Engineer: The target is a putative zinc ribbon domain-containing protein from Flavobacteriaceae.

Target sequence: MKPVICQSCGLPFTIEISGTNRDGSKNMDYCINCFKNGEFVDHSLSLHELEIKLLEMAEIHNEISLEEAQQIIRILPDLKRWKMSSI

Starting nanobody: EVQLVESGGGLVQPGGSLRLSCAASGFAFKLNAMSWVRQAPGKGLEWVATILPDGDGTDYVDSVKGRFTISRDNAKKSLYLQMNSLRAEDTAVYYCAKLVVDPDYNPTWYRGQGTLVTVSS

Predicted structure:
Amino acid sequence: MKPVICQSCGLPFTIEISGTNRDGSKNMDYCINCFKNGEFVDHSLSLHELEIKLLEMAEIHNEISLEEAQQIIRILPDLKRWKMSSI
Amino acid sequence: EVQLVESGGGLVQPGGSLRLSCAASGFAFKLNAMSWVRQAPGKGLEWVATILPDGDGTDYVDSVKGRFTISRDNAKKSLYLQMNSLRAEDTAVYYCAKLVVDPDYNPTWYRGQGTLVTVSS
């Protein structure tokens, strides 16, 4: 499977670890950490909070590289979840 | 720096078994989902299996379900693939992999050098 970008958190995923719709089917836009049972896991998440989380993943937790976090942060406003809220 | 080193490949007859191992370093292994991907001669990369960080979820490509088992040991920073009932179509270079975003913001498999599995009579 080709990896894709989660339209909420900007992290890469494959369809096999995708989010789920209300009927249990796989959602092709969002990863499992962001979208379950047809709803965002954290529906009150802001872009600023997400930017902080991405930097923490890199600098505190060594989960992703700092370069990855910075690139993801740059494109967050263009993701499906955030386009309407960035205004 | 992220390093993934695969081992355990070899030549095996159809119906045989192999256990692949991967040693990981340079990142928080326990916080990352880990995958096996493979590349048959002259083909593109094929995803084989994924295991979630705490081992509480696994998924497999249909062609290997019931034959392959992915597992991990977070204390040892190690990923495993037990391959049973091997078939000729399983012949490939197998890679331990994690998903990353490259400098051009393309999602891609970061992988080691791989370990060759040859299934032949």

All structures and binding outcomes here are computed rather than measured.

The first design swaps F27L, Y105W and P107Y, numbered sequentially along the chain. F27 grazes target N62, Y105 rests on target Q71 and I75, and P107 covers target P3, V4 and I5. How is the favourability of binding affected?

Analyst: It is predicted to fall sharply, so the start remains the baseline. No reliable pose emerges. The larger rings may crowd CDR3 against the target, but no single swap can be blamed.

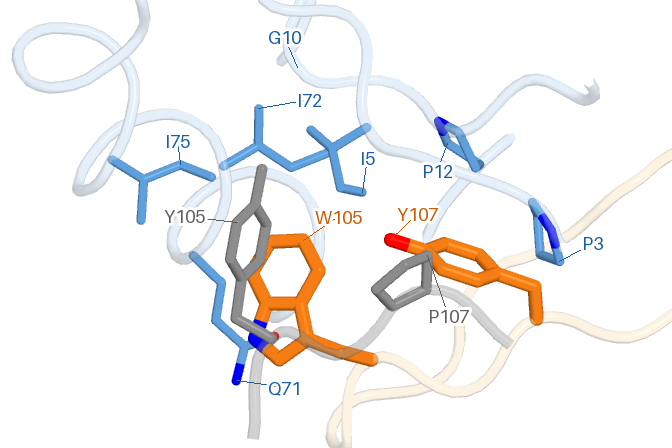
Y105W and P107Y near target P3, I5, Q71 and I75, with old side chains gray, new ones orange and target residues blue. Dashes in these pictures mark polar contacts in a single prediction; the text goes by what most predictions agree on, which may be fewer bonds.

Engineer: G26 in CDR1 only brushes target N62. Following G26S, how does the design compare with the baseline?

Analyst: It should bind comparably, and the swap is not kept. Serine also just brushes N62, probably too peripheral for its hydroxyl to matter.

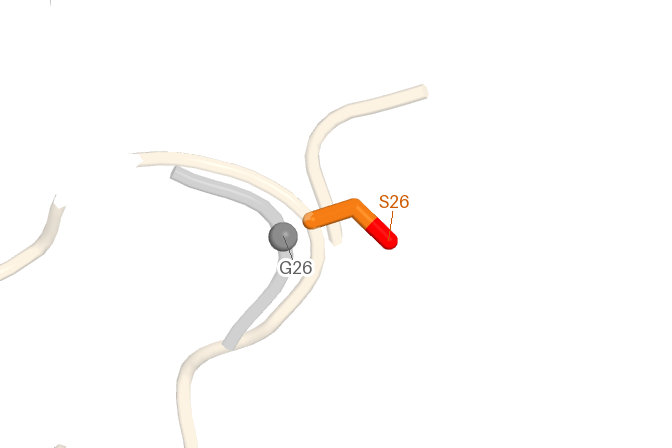
G26S, with no target residue close enough to draw.

Engineer: V100 in CDR3 lies against target E68. Is V100N an upgrade?

Analyst: No, a large predicted downgrade, with no dependable pose. Valine stays. It may suit the nonpolar stretch of E68 better than an amide, which is costly to remove from water.

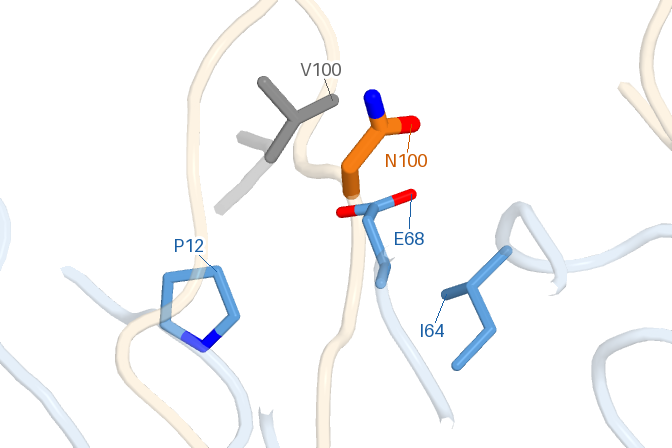
V100N laid onto the earlier pose, with target P12, I64 and E68.

Engineer: L31 in CDR1 leans on target E63. Might L31R bind more poorly?

Analyst: No, it is expected to bind better, and becomes the baseline. Arginine packs against target H61 and E63, hydrogen-bonding to the first and forming a salt bridge with the second. A positive charge beside that acid plausibly helps here. Binder A28 and W47 also gain packing on target N62 and M1, respectively.

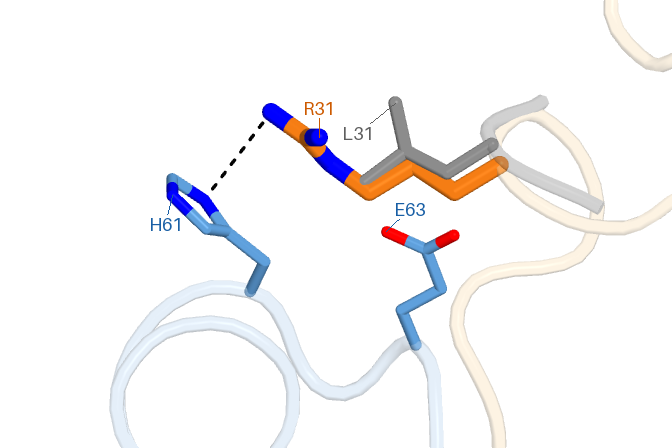
L31R with target H61 and E63.

Engineer: Next come R31Y, L52R and Y105F. R31 holds target H61 and E63, and L52 in CDR2 touches target I17. Y105 now meets target I5, Q71, I72 and I75 and hydrogen-bonds to the G10 backbone. Is binding more or less avid?

Analyst: Far less avid, by the prediction, so the baseline stands. Y31 keeps only packing on E63, R52 shifts to target E16, and F105 stays among hydrophobic residues but loses the G10 bond. Lost polar bonds and lost I17 packing could both contribute.

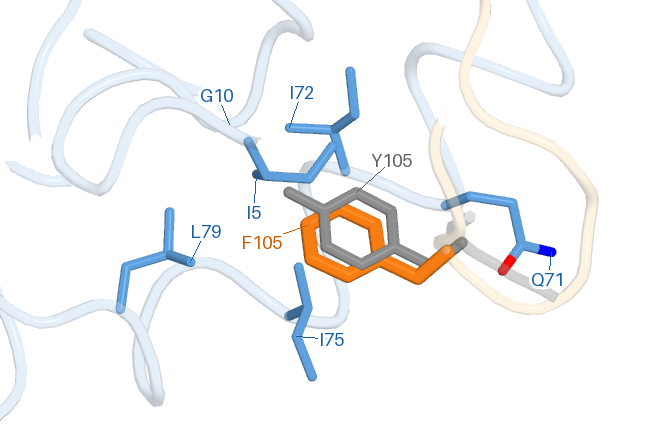
Y105F with target I5, G10, Q71, I72, I75 and L79.

Engineer: L99 in CDR3 contacts target P3, P12, F13 and T14. True or false: L99A binds less tightly than the baseline.

Analyst: False; it is predicted to bind more tightly, and joins R31 in the baseline. Alanine retains P3 and P12. Binder W47 and T50 replace W109 against T14, with T50 adding a hydrogen bond. The smaller side chain may let that face settle more comfortably.

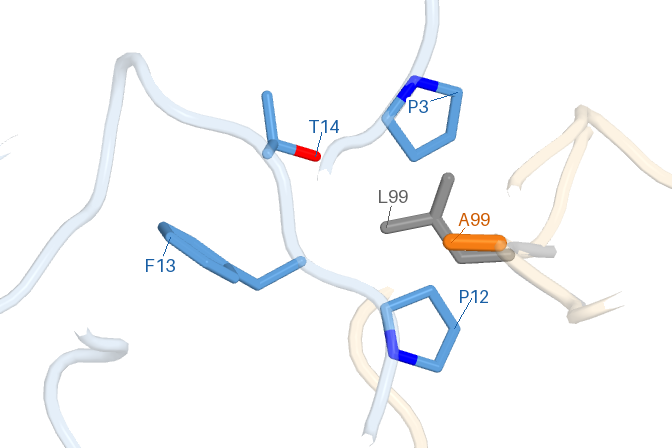
L99A with target P3, P12, F13 and T14.

Engineer: In this baseline, Y105 lies along target Q71, R74 and I75, hydrogen-bonding to R74. What does Y105A do to the favourability of binding?

Analyst: It drops steeply in the prediction, leaving no trustworthy pose, so tyrosine stays. With its present neighbours, CDR3 seems to rely on that ring's contact with the target helix.

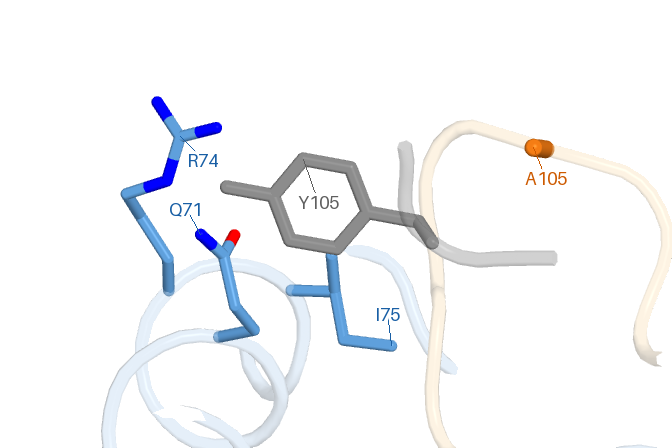
Y105A laid onto the earlier pose, with target Q71, R74 and I75.

Engineer: Take R31K, N32D and Y105F together. R31 pairs with target E63, N32 hydrogen-bonds to that residue's backbone, and Y105 has the same helix contacts. How does this design compare?

Analyst: Its modelled binding is much worse, and nothing carries forward. K31 touches E63 without a salt bridge, D32 has no stable contact, and F105 loses target R74. Binder W47 and T50 also leave target T14. Aspartate beside an acid may be repelled, though its effect is not isolated.

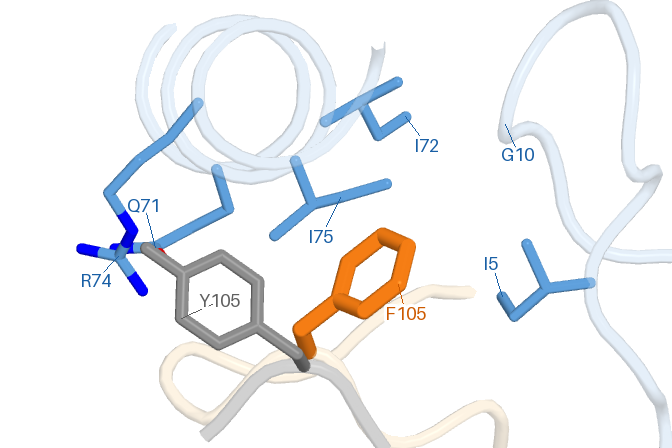
Y105F with target I5, G10, Q71, I72, R74 and I75.

Engineer: V101 in CDR3 sits against target P12 and I72, its backbone hydrogen-bonded to target E68. Is V101H an upgrade?

Analyst: No, a major computed downgrade, so valine remains. Histidine keeps those contacts and adds others, including target I5 and a bond to the G10 backbone, while binder W47 and T50 lose target T14. The local contacts do not explain the drop; perhaps the ring displaces the rest of the binder.

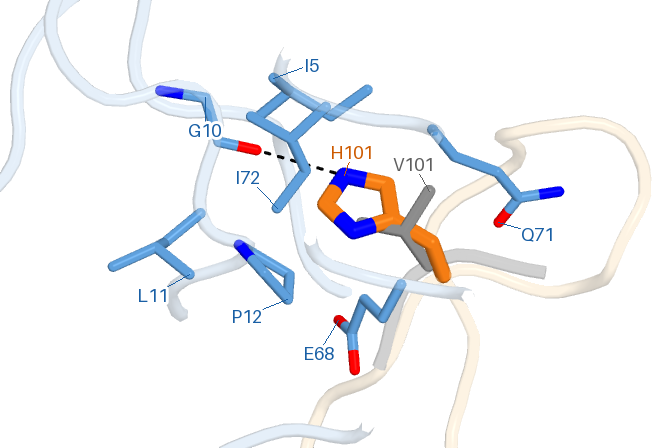
V101H with target I5, G10, P12, E68 and I72.

Engineer: Now R31Y, P107A and T108Y. R31 engages target H61 and E63, P107 covers target P3 through I5, and T108 skims P3. Should we expect poorer binding?

Analyst: Yes, far poorer binding is expected, and the baseline holds. Without a credible pose, the loss cannot be traced to any one swap or contact.

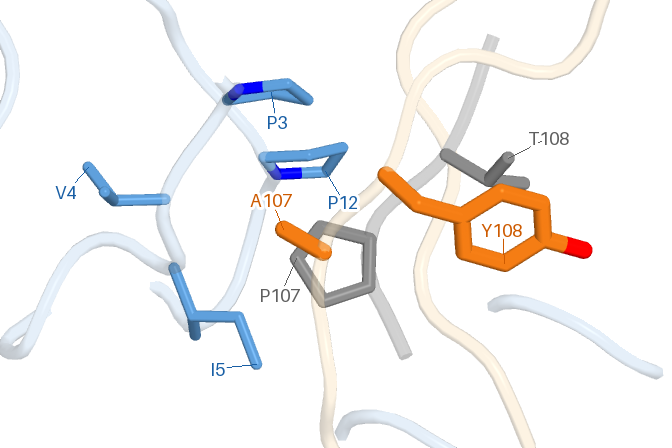
P107A and T108Y with target P3, V4, I5 and P12.

Engineer: Consider A33V, Y105G and P107A. A33 in CDR1 has no lasting contact, Y105 lies on target Q71, R74 and I75, and P107 covers target P3 through I5. More avid or less?

Analyst: More avid, the prediction suggests, and all three enter the baseline. V33 reaches target I17, G105 makes only glancing contact, and A107 keeps P3 and V4. Binder W109 takes target T14 back from W47 and T50, while binder D59 sits near the like-charged target E16. New hydrophobic packing and a more flexible CDR3 might offset the missing ring, whose loss was so costly in Y105A, but the credit belongs to the combination.

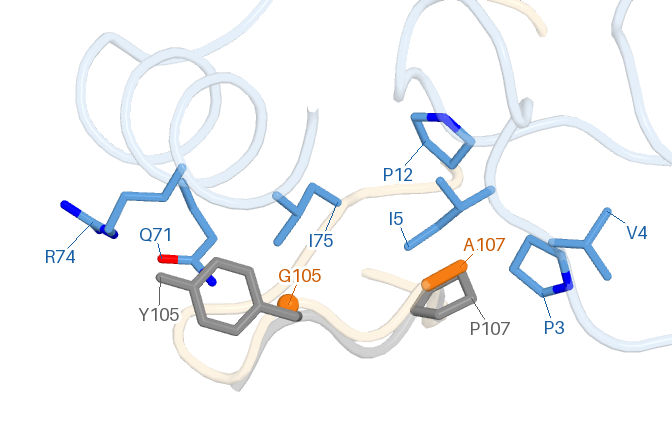
P107A and Y105G with target P3, V4, I5, Q71, R74 and I75.

Engineer: Next are F27H, R31S and V101K. F27 grazes target N62, R31 bonds to target H61 and E63, and V101 nestles among target I5, P12, E68 and I72. True or false: this design binds less tightly.

Analyst: True, far less tightly as modelled, so it is dropped. No convincing pose appears. A long, charged lysine may fit poorly in valine's largely hydrophobic site, though the CDR1 swaps could also matter.

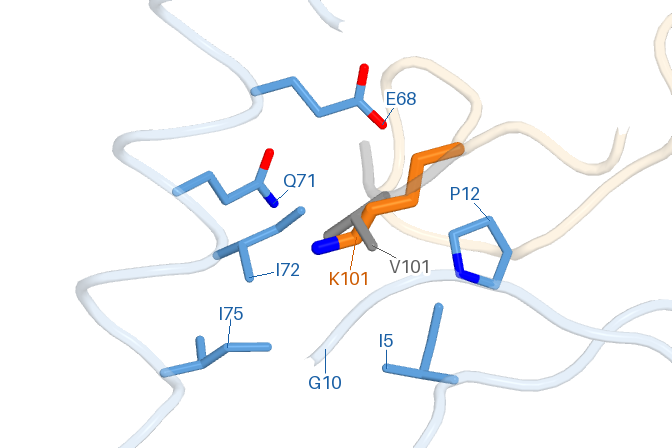
V101K with target I5, P12, E68 and I72.

Engineer: T50 in CDR2 now rests on target E16. How does T50I affect the favourability of binding?

Analyst: It is predicted to go down, so threonine stays. Isoleucine only skims target T14, E16 and I17, although binder W109 gains a bond to the backbone of target M1. A small polar side chain probably suits this partly polar spot better.

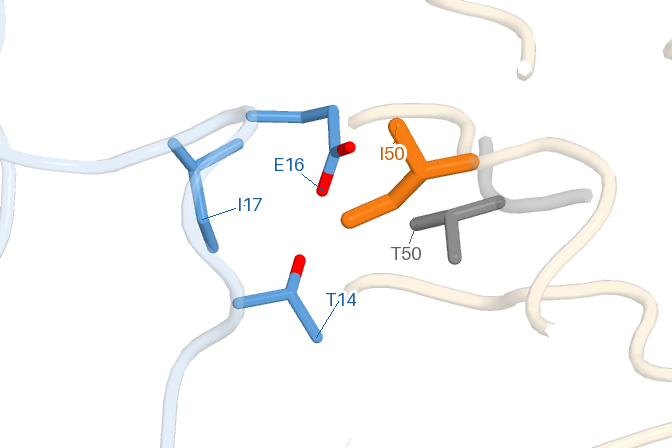
T50I with target T14, E16 and I17.

Engineer: R31 still has its hydrogen bond to target H61 and salt bridge to E63. Following the reversal R31L, how does binding compare?

Analyst: It is predicted to be comparable, and the baseline keeps arginine. Leucine retains only packing on E63. The contacts do not explain why losing those bonds costs so little; arginine's earlier advantage apparently depends on the surrounding sequence.

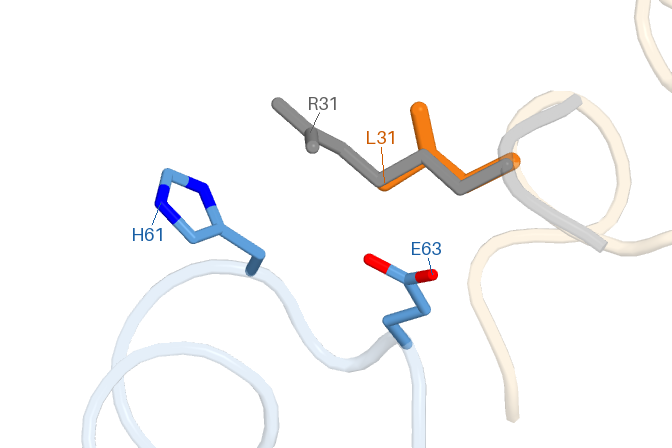
R31L with target H61 and E63.

Engineer: P103 in CDR3 hardly reaches target Q71. Is P103L an upgrade?

Analyst: No, more of a predicted sidegrade, and it is not adopted. L103 hydrogen-bonds to Q71 through its backbone, but its side chain finds no packing, which may be why little changes.

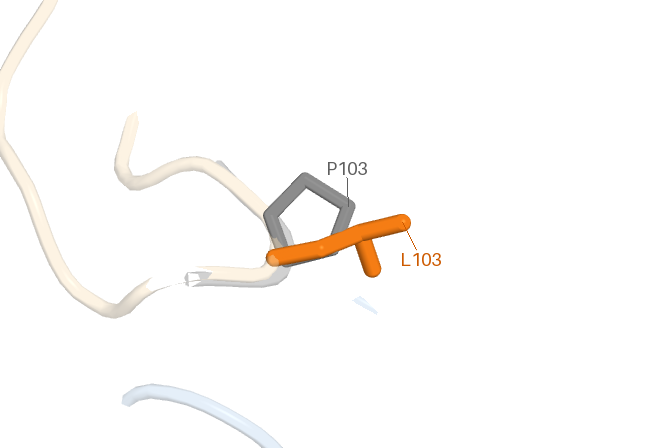
P103L, with no target residue near enough to show.

Engineer: T108 in CDR3 lightly touches target P3. Might T108A bind more poorly?

Analyst: No, similar binding is expected, and the baseline is unchanged. Alanine touches P3 just as lightly, suggesting that the hydroxyl contributes little.

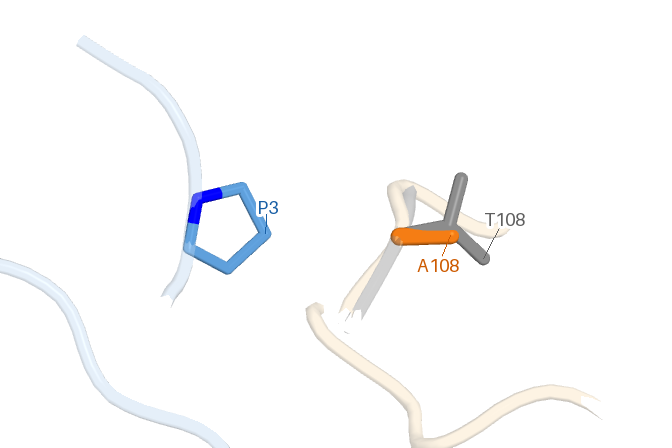
T108A with target P3.

Engineer: Which design comes out best overall?

Analyst: The one carrying L31R, A33V, L99A, Y105G and P107A. It has a confidently modelled interface and is predicted to bind far better than the start.

Final sequence: EVQLVESGGGLVQPGGSLRLSCAASGFAFKRNVMSWVRQAPGKGLEWVATILPDGDGTDYVDSVKGRFTISRDNAKKSLYLQMNSLRAEDTAVYYCAKAVVDPDGNATWYRGQGTLVTVSS

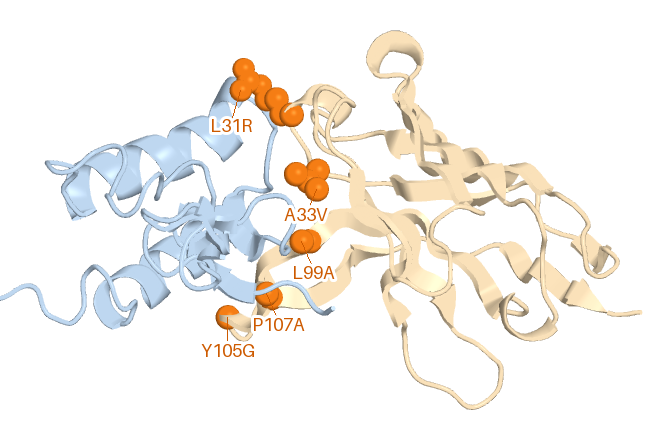
The whole final complex, with the target pale blue, the binder pale orange and side chains that differ from the start as orange spheres.

Engineer: What does this target want from a binder?

Analyst: The predictions favor compact, nonpolar side chains in CDR3: A99 on target P3 and P12, V100 on target E68, and V101 among target I5, P12 and I72. Binder A107 and W109 flank them around target P3.

In CDR1, A28 and N32 hydrogen-bond to the backbones of target N62 and E63. Arginine at 31 complements E63, though leucine does about as well in the final setting. Hydrophobic V33 and L52 cover target I17, and threonine is preferred to isoleucine at binder position 50, beside target E16.

The predictions disfavor asparagine at binder position 100, histidine at 101, and trimming Y105 to alanine alone; glycine there is supported only alongside A33V and P107A. The swaps tried alone at the fringe positions 26, 103 and 108 make little difference. Overall, the predictions favor a close fit across the whole interface over extra contacts from one large residue.